Side chain changes in a minibinder against a CheY-like protein

The target is a putative response regulator receiver, a CheY-like protein, from Rhizobium radiobacter.

Target sequence: MRNERHLPKKILIVEDEWLLASELARHVKGAGYEVVGPVPTTADAAERIDDDPPDAAILDVQLDGETTFSLAADLSVLGIPFFFLTGHTEKDYPQLEGRVILSKPAEVSQVLQTLANLVGDH

Starting binder sequence: SERKERIKRIVRLLVSIAESIGLSSSSDYYEDFIEEVKRFLGEEYGFSDEEIKEIARALVRYFRRAAGKSDEEEKREILEEVLEEIGEEL

Modelled complex:
Amino acid sequence: MRNERHLPKKILIVEDEWLLASELARHVKGAGYEVVGPVPTTADAAERIDDDPPDAAILDVQLDGETTFSLAADLSVLGIPFFFLTGHTEKDYPQLEGRVILSKPAEVSQVLQTLANLVGDH
Amino acid sequence: SERKERIKRIVRLLVSIAESIGLSSSSDYYEDFIEEVKRFLGEEYGFSDEEIKEIARALVRYFRRAAGKSDEEEKREILEEVLEEIGEEL
Repeated sequence: MRNERHLPKKILIVEDEWLLASELARHVKGAGYEVVGPVPTTADAAERIDDDPPDAAILDVQLDGETTFSLAADLSVLGIPFFFLTGHTEKDYPQLEGRVILSKPAEVSQVLQTLANLVGDH
Repeated sequence: SERKERIKRIVRLLVSIAESIGLSSSSDYYEDFIEEVKRFLGEEYGFSDEEIKEIARALVRYFRRAAGKSDEEEKREILEEVLEEIGEEL
């Protein structure tokens, strides 16, 4: 096997807005990552994490009818790094205190830099 | 194996404790509780990082599957399924 380090890092995307999810996935794949999902619900995300744990995750805070804070707690407990990509702030949700957050709209370069920092791509 | 059985015993204990205090993945203290348990297992009982990952994964599986269930027999069946899955990825 000639590429011994180095299957692509797997990035879970949890976002219920179809166009944004598709655009994020395209950019993340284009940067050399494997995308898990995107998935629109925490239940779908939990199944993906259980079946094939990702190396990192990008979470929207607010999905249709739920938030991702419980999922984020599970990721933290599992040692899977993540950040929120959201239009919300700590003033909207105290649960964001101490979390890594990128505000929507975010530049693709900011998303990819944040991912690289999380997965240790230097 | 002895390693697998050791992990199963600790997961059973931790689930029992969590159930007795009403802990769930939606509890305000869920993350803090699990992180303190992980630290304790590593520092005081010498579980390896890999063993602690297995224990944490089993706990997350249990709490996700048991979420919203009140039937004790159903929760016991869920726990047994989770315990049998320990080590399947190894």

All structures, and all verdicts on how a change affects binding, are computed rather than measured.

The first variant, L14->V, is predicted to strengthen binding greatly. Position 14 lies in the binder's first helix, and neither leucine nor the shorter valine makes steady contact with the target. The new contact appears in the second helix, where binder E35 now rests against target V77. A smaller side chain may let the helices settle differently, but the contacts do not explain so large a gain. This variant becomes the running best.

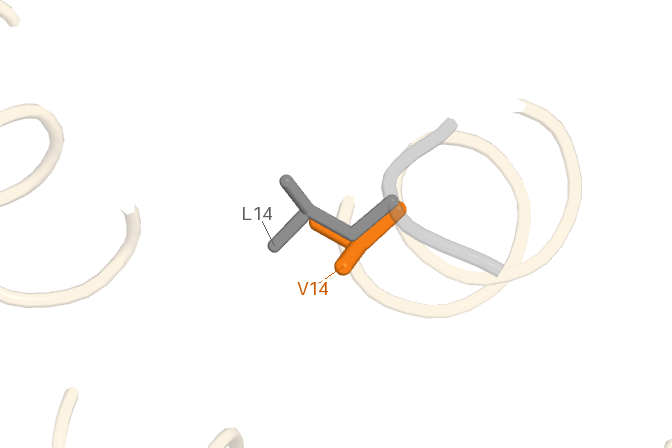
L14->V, with the old side chain in gray and the new one in orange; target residues, blue in close-ups, are too distant to appear here. Here and below, any dashes link polar atoms that lie close in one sampled model; the discussion ignores those that don't recur across predictions.

K38->D + R64->L is predicted to weaken binding severely. In the running best, K38 of the second helix donates a hydrogen bond to the backbone of target V77, and R64 of the third helix lies against target A46. Aspartate is short and negative, and cannot replace lysine as a donor. Leucine removes a positive charge from the neighborhood of several acidic target residues. The variant cannot be placed reliably on the target, and either change could be responsible. Neither is kept.

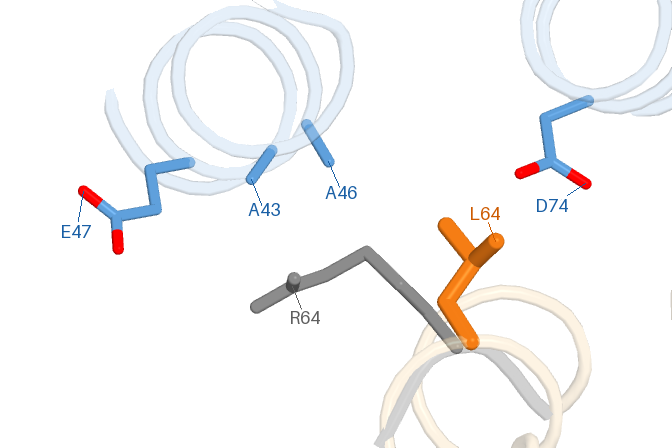
R64->L, superimposed on the earlier design's pose, with target A43, A46, E47 and D74.

With Y30->L + K38->R, the prediction is again for much weaker binding. Binder Y30, in the second helix, does two jobs: it packs against target A73 and forms a hydrogen bond with target D74. Leucine offers a nonpolar surface but no hydroxyl. Arginine preserves the charge of binder K38, although its broader tip may fit less well at the backbone of target V77. No dependable binding position emerges to test either explanation, and the running best stands.

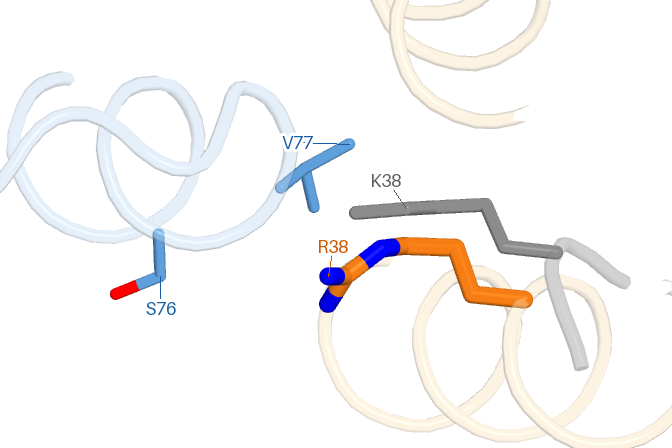
K38->R beside target S76 and V77.

The single change V60->I is predicted to weaken binding sharply. Binder V60, in the third helix, sits against target D74 and L78. Isoleucine shares valine's nonpolar, branched character and is larger by just one carbon, yet the model can no longer dock the binder with confidence. Because the change is made alone, the loss belongs to this position. The likely reason is that valine already fills the available space, so V60 stays.

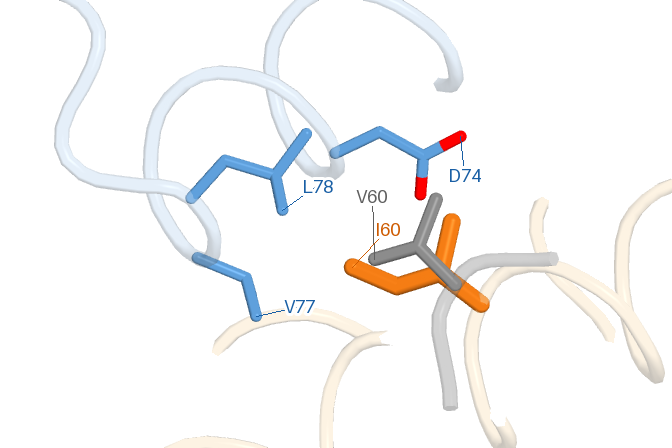
V60->I among target D74, V77 and L78.

Y30->F + A67->P is predicted to weaken binding by a wide margin. Phenylalanine retains the ring that meets target A73 but lacks the hydroxyl needed to bond with target D74. Binder A67 lies in a loop and has no lasting contact with the target, though proline could matter there by restricting the backbone. The bound arrangement becomes uncertain. It is tempting to blame the missing hydroxyl, but this pair cannot separate it from the proline, and both changes are dropped.

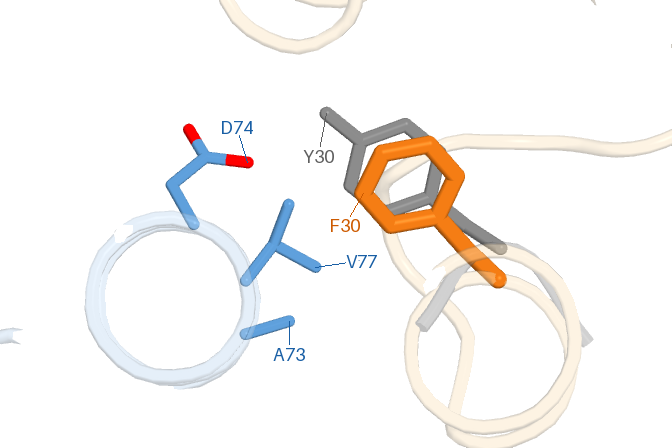
Y30->F with target A73, D74 and V77.

I7->V + A56->V is predicted to strengthen binding. Binder A56, in the third helix, only grazes target V77 and L78, whereas the larger valine packs against V77. Position 7, in the first helix, has no steady target contact before or after. Elsewhere, binder E35 loses its packing against target V77, and binder R65 loses a salt bridge with target D50. Better nonpolar contact at position 56 plausibly outweighs these losses, although V7 may also contribute. Both changes join V14 in the running best.

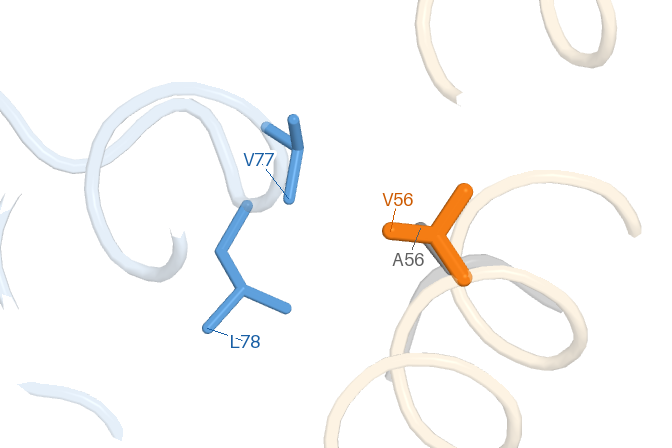
A56->V next to target V77 and L78.

For E31->D + V56->A, binding is predicted to weaken greatly. Binder E31, in the second helix, forms a hydrogen bond with target S76 and a salt bridge with target R99, while lying against S76 and V77. Aspartate has the same charge but is one carbon shorter, and may be unable to reach all these partners. Returning position 56 to alanine also removes the bulk that meets target V77. The variant has no trustworthy placement, and the running best keeps E31 and V56.

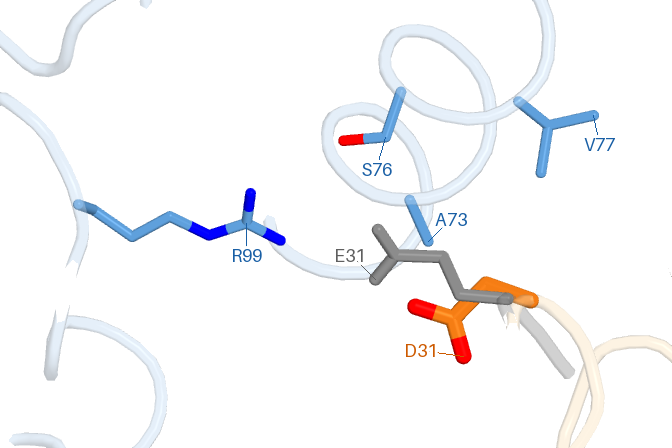
E31->D with target A73, S76, V77 and R99.

Y30->K + E31->D is likewise predicted to weaken binding heavily. These neighboring binder positions together engage target A73, D74, S76, V77 and R99. Lysine could in principle pair with D74, but its flexible chain is a poor substitute for a flat ring against A73, and aspartate again shortens the reach toward S76 and R99. The model settles on no convincing complex, which suggests that suitable charges alone are not enough here. The variant is discarded.

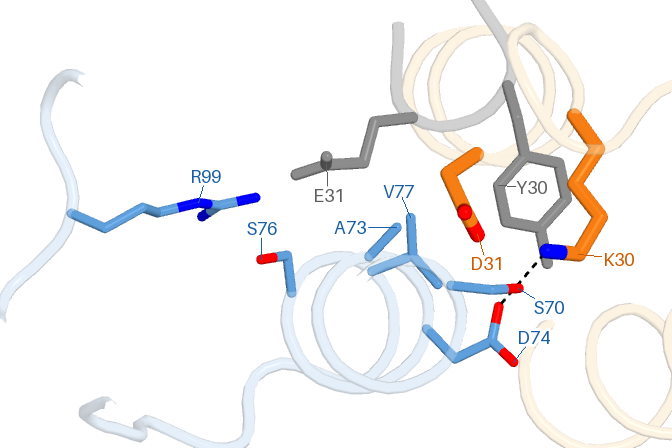
Y30->K + E31->D with target S70, A73, D74, S76, V77 and R99.

E35->S + R64->K is predicted to make binding far weaker. Here the new contacts can be examined. Binder R64 rests against target A46 and, in the current running best, forms a salt bridge with target D50. Lysine keeps the packing but loses the bridge, perhaps because it lacks arginine's length and forked tip. Serine at binder position 35 gives up a faint contact with target S76 and V77. Binder S25 gains a hydrogen bond to target S70 and binder Y30 gains contact with target V77, but these do not compensate. The lost bridge is the likelier cause, though it is not isolated, and neither change is retained.

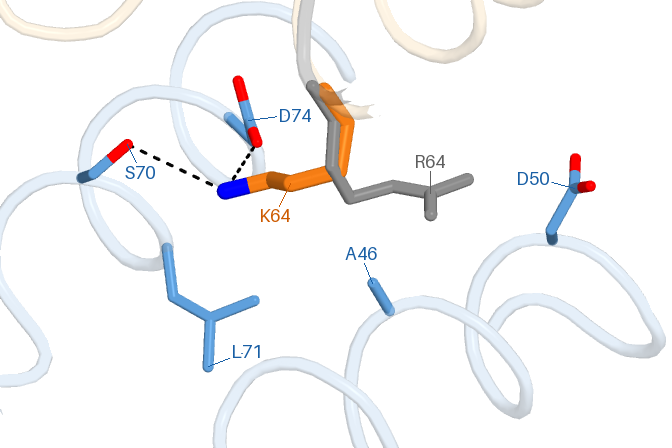
R64->K with target A46, D50, S70, L71 and D74.

Y30->E + R61->K is predicted to weaken binding drastically. Glutamate removes the binder's ring from target A73 and brings a negative charge toward target D74, where repulsion would be expected. Binder R61, in the third helix, forms a salt bridge with target D50 that the shorter lysine may not reproduce. The modelled complex is too uncertain to show which matters more, and the running best is unchanged.

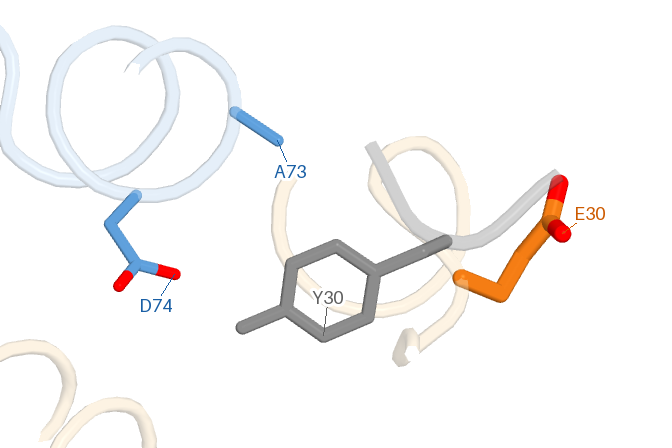
Y30->E facing target A73 and D74.

With E35->N + E54->Y, binding is predicted to strengthen. Binder E35 brushes target S76 and V77, and asparagine brushes only V77. Position 54, in the third helix, makes no steady target contact as either glutamate or tyrosine. Nearby, however, binder V56 now packs against target L78 as well as V77. Removing two negative charges might also ease the approach to a target surface that carries D50 and D74. Both explanations are inferences, and neither change can take sole credit. The pair is carried forward with V7, V14 and V56.

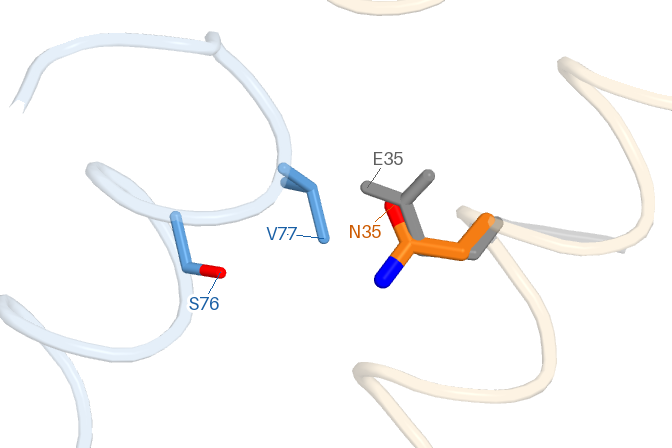
E35->N near target S76 and V77.

G42->A + I55->V is predicted to leave binding about the same. Binder position 42 lies in the second helix and position 55 in the third, and neither engages the target before or after. Alanine generally suits a helix better than glycine, but the pair brings no evident advantage and is not adopted.

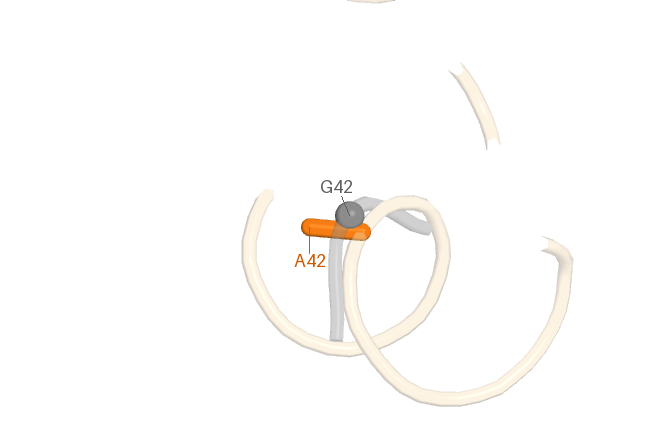
G42->A, with no target residue near enough to be drawn.

S25->A + I55->V also has little effect on predicted binding. Binder S25 sits in a loop and only skims target S70, as does the alanine that replaces it. V55 again makes no steady contact. Binder E31 loses its packing against target S76, apparently at little cost, so that particular contact may be a minor part of its role. The running best is retained.

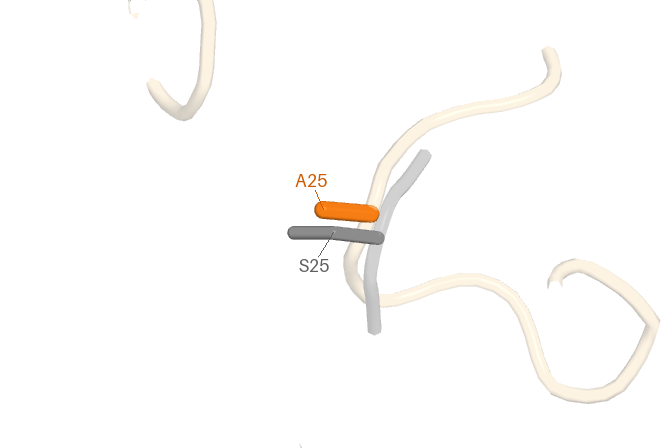
S25->A, with no target residue within drawing range.

For S25->A + L90->I, predicted binding is essentially unchanged. This time the alanine loses even the light touch on target S70, while position 90, at the end of the binder chain, has no steady contact in either form. Taken together, the two variants containing A25 suggest that the serine hydroxyl is dispensable. Neither change is carried forward.

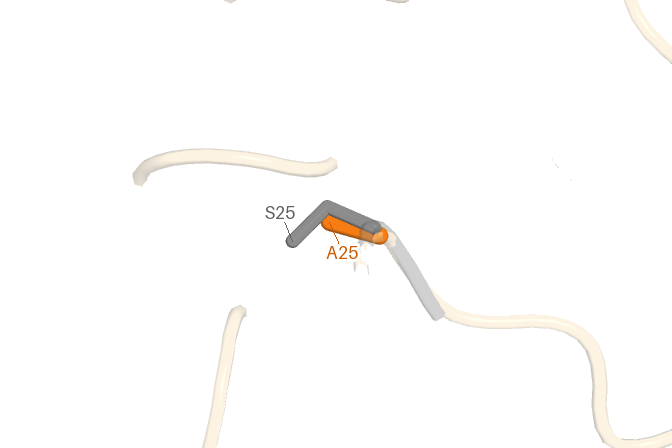
S25->A in this variant, with no target residue close enough to show.

I21->K + F40->S is predicted to preserve binding at roughly the same level. These are substantial chemical changes, replacing nonpolar side chains in the binder's first and second helices with a charged one and a small polar one. Neither position contacts the target steadily before or after, which may explain the tolerance. The result does not establish that the free binder would be equally stable. The running best stays as it is.

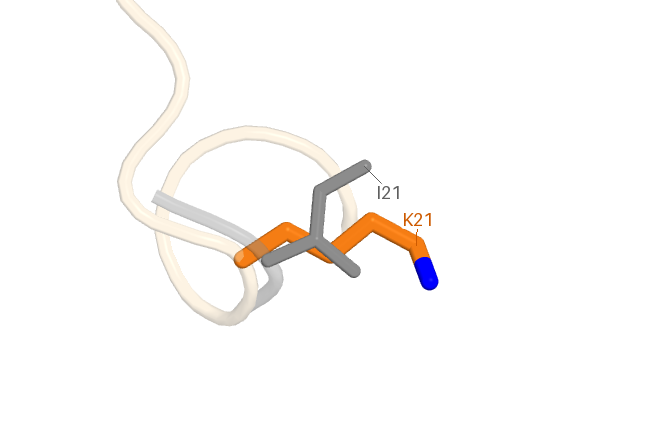
I21->K, with no target residue close enough to appear.

S25->F + E31->D is predicted to weaken binding profoundly. Phenylalanine puts a large ring into the binder loop beside target S70, and aspartate shortens the side chain that meets target A73, S76, V77 and R99. No reliable bound arrangement is found, and the variant is set aside. D31 has now accompanied a large predicted loss with three different partner changes. That points to a need for glutamate's length, although E31->D has not been made alone.

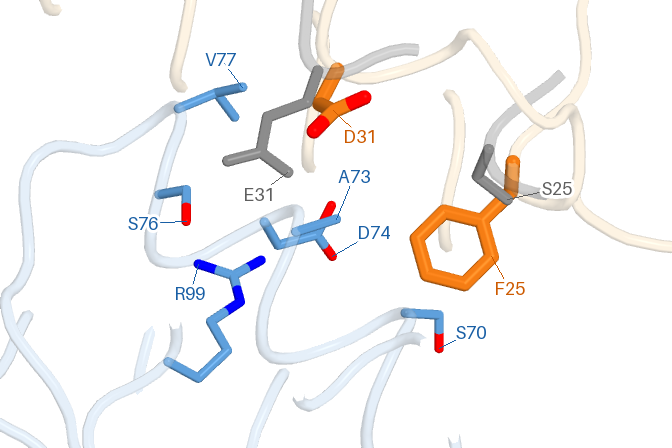
S25->F + E31->D with target S70, A73, D74, S76, V77 and R99.

S26->V is predicted neither to strengthen nor to weaken binding appreciably. This binder loop position has no lasting target contact with either side chain, so valine's extra nonpolar surface presumably finds nothing on the target to cover. The change is not kept.

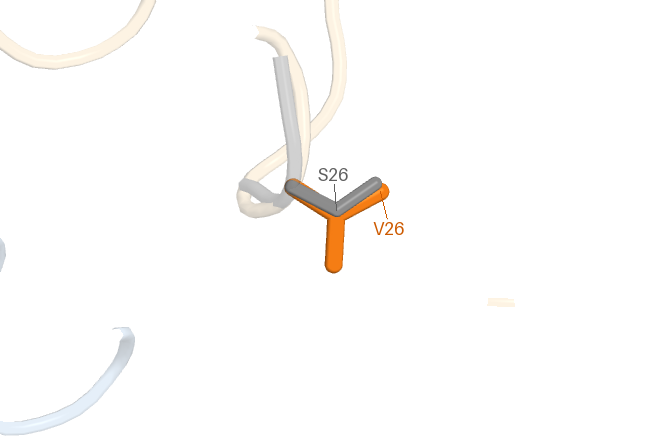
S26->V, with no target residue in range.

Y30->W + R61->E is predicted to weaken binding severely. Tryptophan is aromatic and can donate a hydrogen bond, but it is bulkier than tyrosine and holds its donor in a different place, so it may fit poorly at target A73 and D74. Binder R61 both packs against target D50 and pairs with its charge, whereas glutamate would set one acid against another. The binder's position becomes uncertain, either change could account for it, and both are rejected.

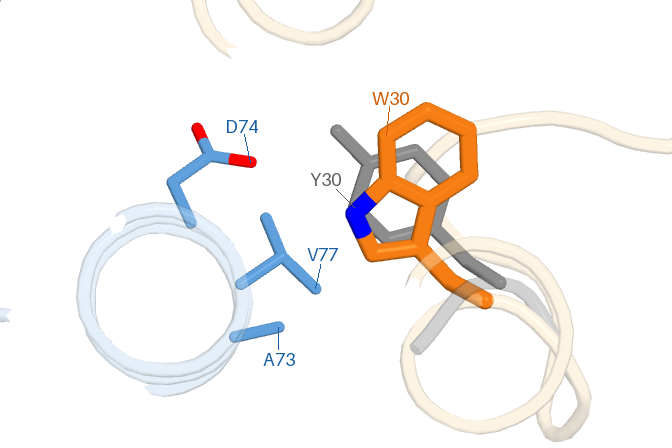
Y30->W, overlaid on the earlier design's pose, with target A73, D74 and V77.

The best design overall carries I7->V + L14->V + E35->N + E54->Y + A56->V. It is predicted to bind far more strongly than the starting design, and its interface is modelled with confidence.

Final binder sequence: SERKERVKRIVRLVVSIAESIGLSSSSDYYEDFINEVKRFLGEEYGFSDEEIKYIVRALVRYFRRAAGKSDEEEKREILEEVLEEIGEEL

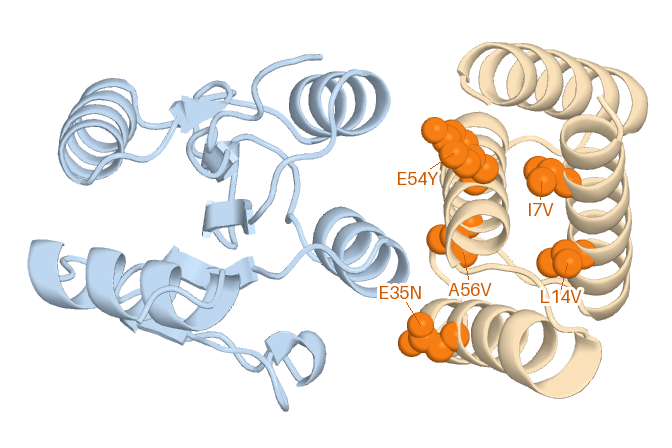
The whole final complex, with the target in pale blue, the binder in pale orange and the side chains that differ from the start as orange spheres.

The predictions favor a binder that presents two helices to this target, covering the nonpolar target residues A73, V77 and L78 and making polar contacts around them. On the binder's second helix, they favor tyrosine at 30, with a ring for target A73 and a hydroxyl for target D74, and glutamate at 31, long enough to reach target S76 and R99. Binder I34, which is never varied, packs against target V77, and binder K38 bonds to that residue's backbone. On the third helix, they favor valine at 56 against target V77 and L78, valine at 60 against target D74 and L78, and arginines at 61 and 64 paired with target D50, the latter also resting on target A46.

The predictions argue against extra bulk at binder position 60. Less directly, because the evidence comes from paired changes, they argue against replacing Y30, shortening E31, placing acids at 38 or 61, and treating lysine and arginine as interchangeable at the interface. The gains come from leaving these central contacts intact and adjusting their surroundings: valine at 14, valines at 7 and 56 together, and neutral side chains in place of the glutamates at 35 and 54.